User: What surface of thioredoxin does this nanobody cover?

Target: MSVQVLDRAAFEQKVLAGGDKPVLVDFFATWCGPCKMLHPVIEQVEAETAGSAEVYQVDIDQESDLAAQYGVMSVPTLIVFKNGKPVNQSLGFMPKERVLALIQNS

Starting nanobody: EVQLVESGGGLVQPGRSLTLSCAASGFTVSDYNMGWYRQAPGKQRELVAAIVSSTQLYADSVKGRFTISRDNAKNSIYLQMNSLRPEDTALYYCAARDRYYPSKNYWGQGTQVTVSS

Expert: It covers a largely nonpolar patch around the target's loop residues Trp31, Ile60 and Met73, with Asp61, the helix from Ser64 to Ala68 and the strand residue Leu91 alongside. Numbering is sequential along each chain, not an antibody scheme. All structures and binding effects here come from computation rather than measurement. Each trial is compared with the reference, the best design so far.

User: What does tyrosine in place of Pro102 do in the binder's CDR3?

Expert: It brings a large predicted loss. Proline rests against the target's Leu91, while the variant has no reliable placement. Tyrosine may be too bulky, or the loop may need proline's rigidity.

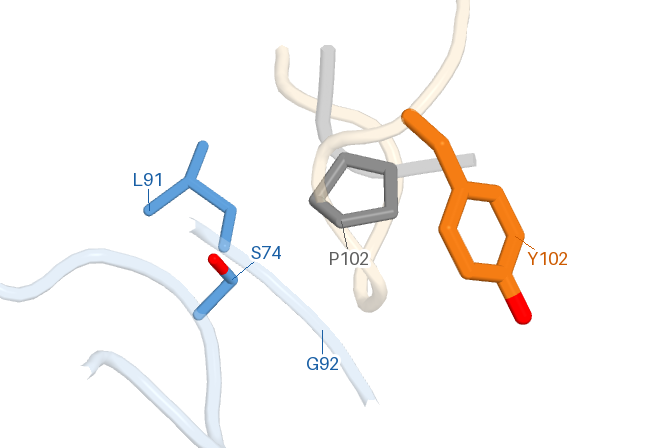
Tyrosine (orange) in place of the binder's Pro102 (gray), with target Ser74, Leu91 and Gly92 in blue. Throughout, dashed lines are the polar contacts of just the one model drawn; the description keeps to bonds found in a majority of the models.

User: And tyrosine in place of Arg97, also in CDR3?

Expert: That variant is predicted to bind worse. Arginine lies against the target's Met73, perhaps using its flexible hydrocarbon stem in a way a ring cannot. Tyrosine's own contacts are uncertain.

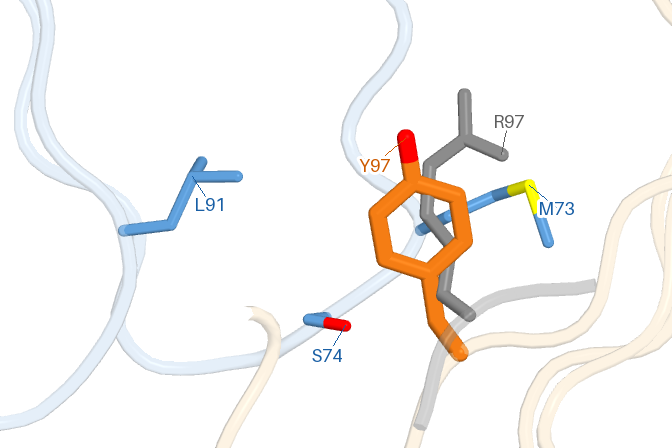
Tyrosine in place of Arg97, with target Met73, Ser74 and Leu91.

User: How about histidine in place of Val52, in CDR2?

Expert: The predicted loss is large. Valine nestles among the target's Trp31, Ile60 and Met73. No dependable bound structure emerges with histidine, whose larger, polar ring plausibly suits this greasy spot poorly.

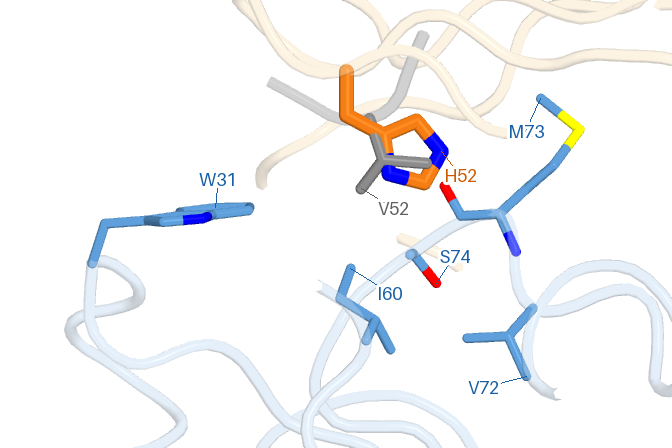
Histidine in place of Val52, with target Trp31, Ile60 and Met73.

User: What about valine in place of Leu57, further along CDR2?

Expert: It is predicted to bind far worse. Leucine meets Ser64 and Ala67 on the target's helix. Valine is also nonpolar but may be too short to reach, though the variant's position is unresolved.

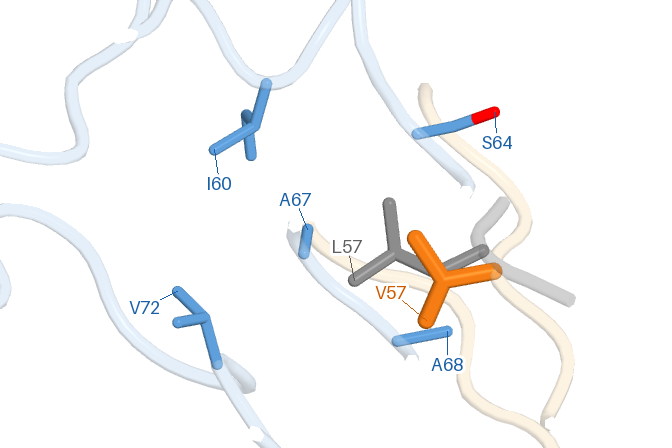
Valine in place of Leu57, with target Ile60, Ser64 and Ala67.

User: What happens with leucine in place of Gly35, in CDR1?

Expert: A large predicted loss follows. Glycine only grazes the target's Met73, and the leucine variant cannot be placed with confidence. Having no side chain here may leave room that methionine needs.

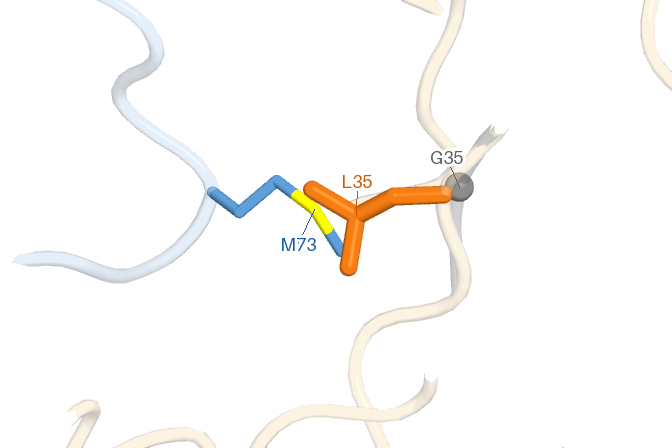
Leucine in place of Gly35, with target Met73.

User: And arginine in place of Ser54, in CDR2?

Expert: This variant is predicted to bind better and becomes the reference. Serine hardly reaches the target's Trp31, whereas arginine lies against it. A long side chain with a flat, positive tip suits an aromatic face, which may explain the gain.

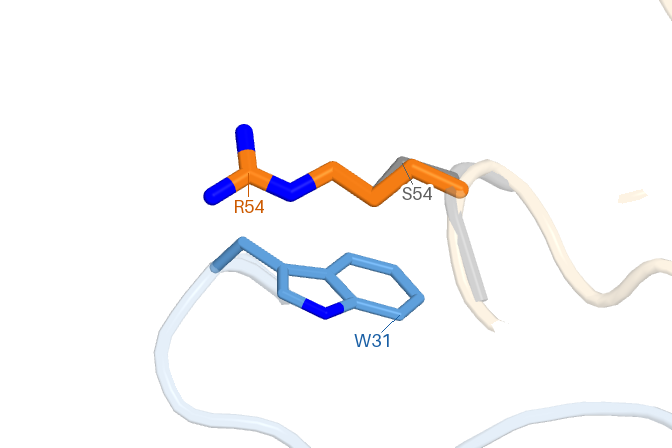
Arginine in place of Ser54, with target Trp31.

User: Next door, what does serine in place of Thr55 do?

Expert: It gives a predicted gain and joins Arg54 in the reference. Threonine presses against the target's Ile60 and Asp61 and hydrogen-bonds to Asp61; serine hydrogen-bonds to both Asp61 and Trp31. Dropping the methyl may let the hydroxyl settle better, although threonine also makes both bonds in the starting design.

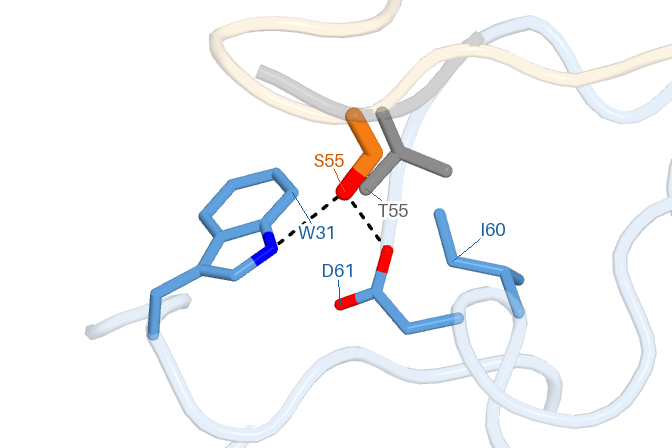
Serine in place of Thr55, with target Trp31, Ile60 and Asp61.

User: How does tyrosine in place of the binder's Gly35 fare?

Expert: It is predicted to bind far worse. Glycine's faint touch on the target's Met73 gives way to an uncertain complex. As with leucine, crowding is a likely cause.

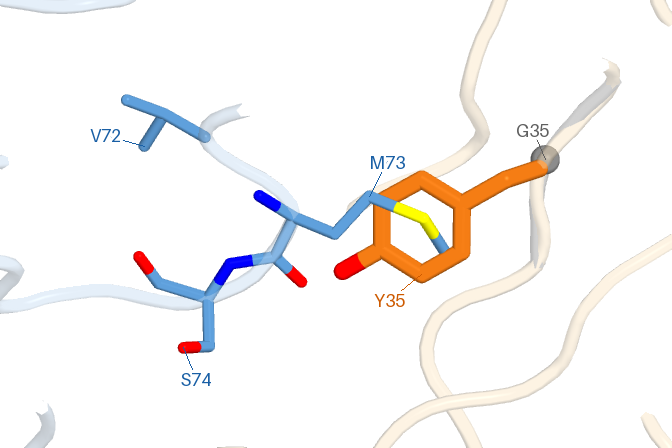
Tyrosine in place of Gly35, with target Val72, Met73 and Ser74.

User: And glycine in place of the binder's Leu57?

Expert: That trial shows a large predicted loss. In this reference, leucine covers the target's Ile60, Ser64 and Ala67; with glycine, no trustworthy arrangement appears. Together with valine, this suggests that leucine's reach matters.

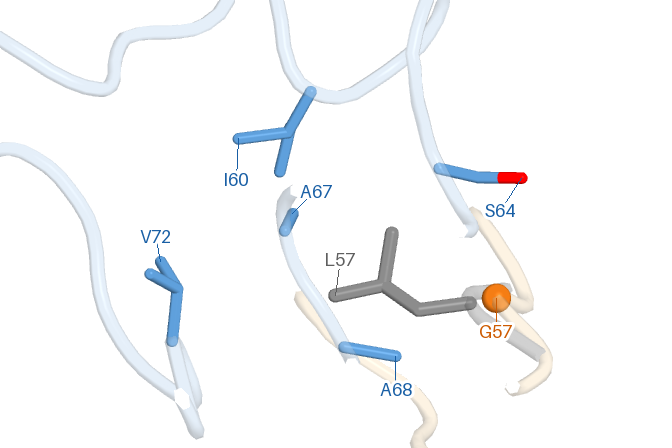
Glycine in place of Leu57, with target Ile60, Ser64 and Ala67.

User: What about histidine in place of the binder's Arg97?

Expert: The design is predicted to bind worse. Histidine, like arginine, contacts the target's Met73, but the binder's Asn33 and Tyr37 lose their packing against that methionine while its Ala50 gains some. A ring here may disturb the surrounding fit.

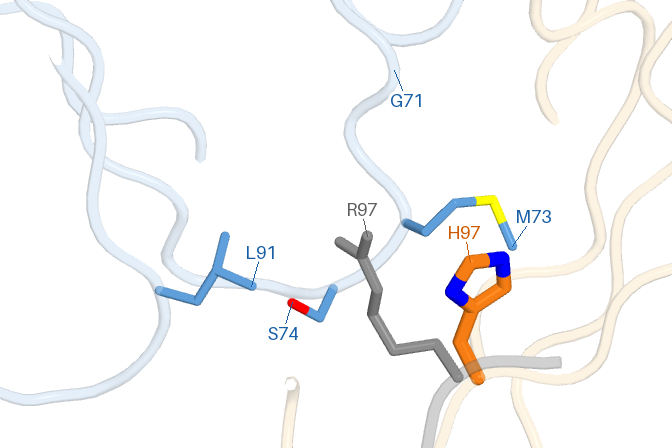
Histidine in place of Arg97, with target Met73, Ser74 and Leu91.

User: What comes of aspartate in place of the binder's Ser55?

Expert: The result is a large predicted loss. Serine hydrogen-bonds to the target's Trp31 and Asp61, and the variant lacks a clear binding geometry. Aspartate removes a hydrogen-bond donor and probably repels Asp61.

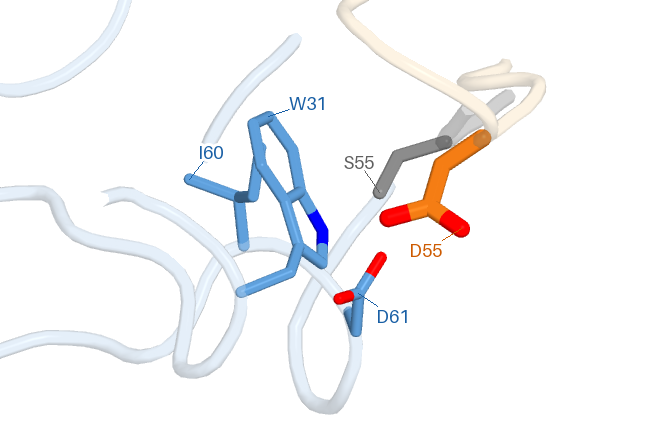
Aspartate in place of Ser55, with target Trp31, Ile60 and Asp61.

User: And leucine in place of the binder's Arg54?

Expert: It is predicted to bind far worse. Both side chains lean on the target's Trp31, so the contacts do not explain the difference. Arginine's charge or flat tip may matter more than contact alone.

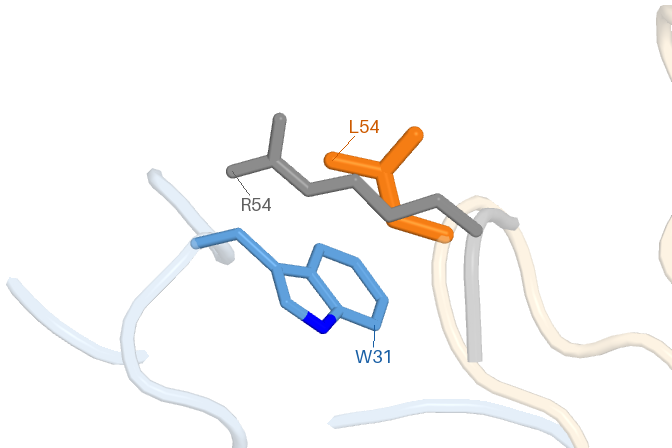
Leucine in place of Arg54, with target Trp31.

User: What does proline in place of Gln56 do to CDR2?

Expert: It causes a large predicted loss. Glutamine merely brushes the target's Ser64, and proline makes no lasting contact. So small a contact seems unlikely to account for this; proline may instead distort the backbone between the binder's Ser55 and Leu57.

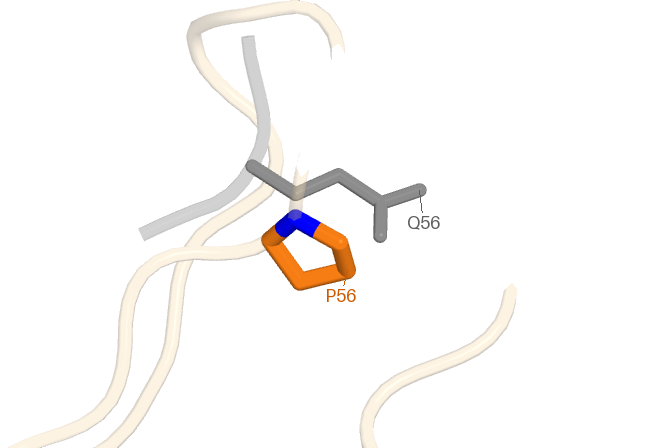
Proline in place of the binder's Gln56.

User: How about phenylalanine in place of Tyr58, in the same loop?

Expert: Predicted binding is about the same, so the reference keeps tyrosine. Either ring skims the target's Ser64, Asp65 and Ala68, suggesting the hydroxyl contributes little. The binder's Ser55 picks up packing against the target's Trp31 without evident benefit.

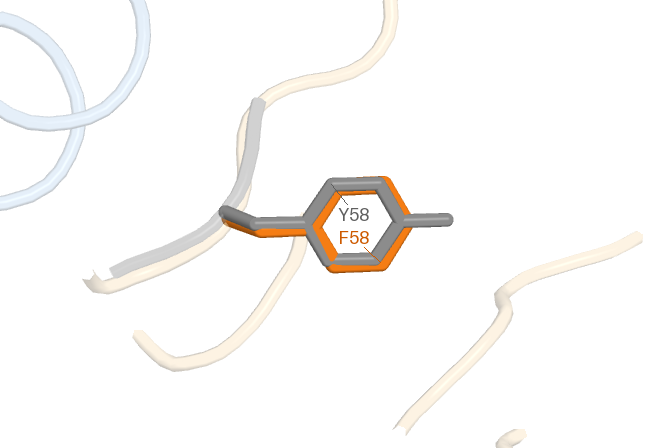
Phenylalanine in place of the binder's Tyr58.

User: And leucine in place of Asn105, in CDR3?

Expert: This replacement is a predicted gain and enters the reference. Asparagine has no consistent contact with the target, while leucine reaches its Met73. The added nonpolar surface probably helps bury the methionine.

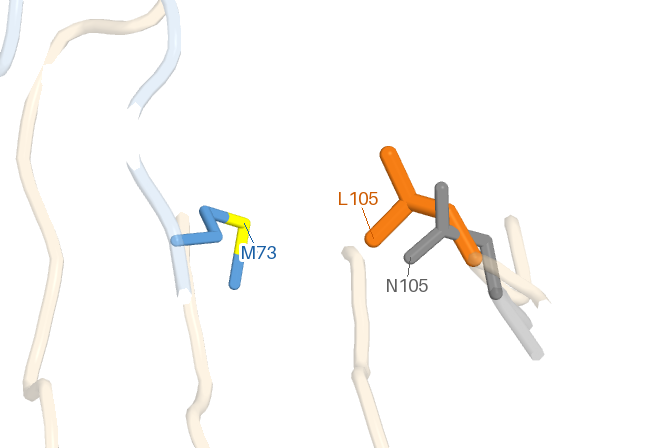
Leucine in place of Asn105, with target Met73.

User: What about isoleucine in place of Ala95, at the base of CDR3?

Expert: The variant is predicted to bind worse. Alanine scarcely meets the target's Met73; isoleucine sits against it, but the binder's Tyr37 loses its own contact there. The extra bulk seems to displace an existing partner.

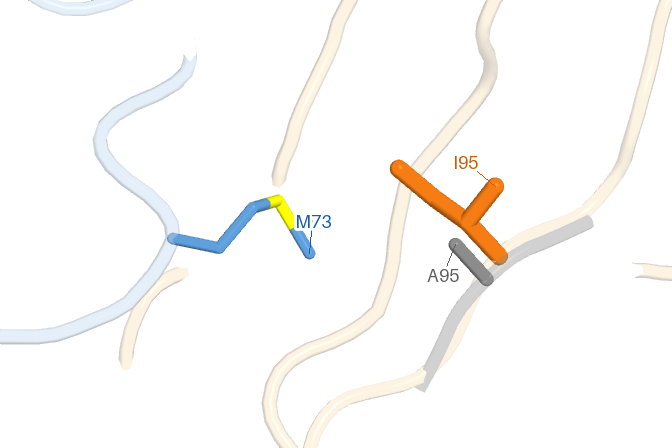
Isoleucine in place of Ala95, with target Met73.

User: Which design comes out best overall?

Expert: The one with arginine in place of Ser54, serine in place of Thr55 and leucine in place of Asn105. It is predicted to bind far better than the start, with a confidently modelled interface.

Its sequence: EVQLVESGGGLVQPGRSLTLSCAASGFTVSDYNMGWYRQAPGKQRELVAAIVSRSQLYADSVKGRFTISRDNAKNSIYLQMNSLRPEDTALYYCAARDRYYPSKLYWGQGTQVTVSS

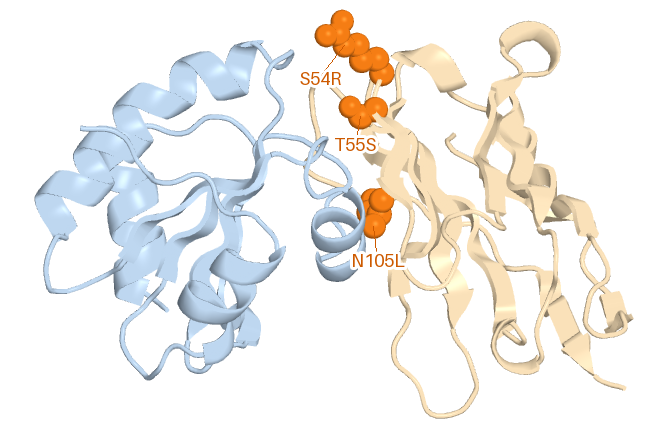
The whole final complex, with the target pale blue, the binder pale orange and its Arg54, Ser55 and Leu105 side chains as orange spheres.

User: So what does this target want from a binder?

Expert: The predictions favor surrounding the target's Met73 without crowding it. The binder's Asn33, Tyr37, Leu47, Val52, Arg97 and Leu105 enclose it, and Asn33 also hydrogen-bonds to its backbone. Leucine suits position 105, compact valine suits 52, and positions 35 and 95 do best small.

Near the target's Trp31 and Asp61, they favor arginine at binder position 54 and a small hydroxyl side chain at 55. The binder's Leu57 supplies nonpolar reach toward the target's Ile60 and Ser64, and its Pro102 meets the target's Leu91.

They argue against rings at binder position 97, histidine at 52, leucine at 54, negative charge at 55, proline at 56, shorter side chains at 57 and tyrosine at 102.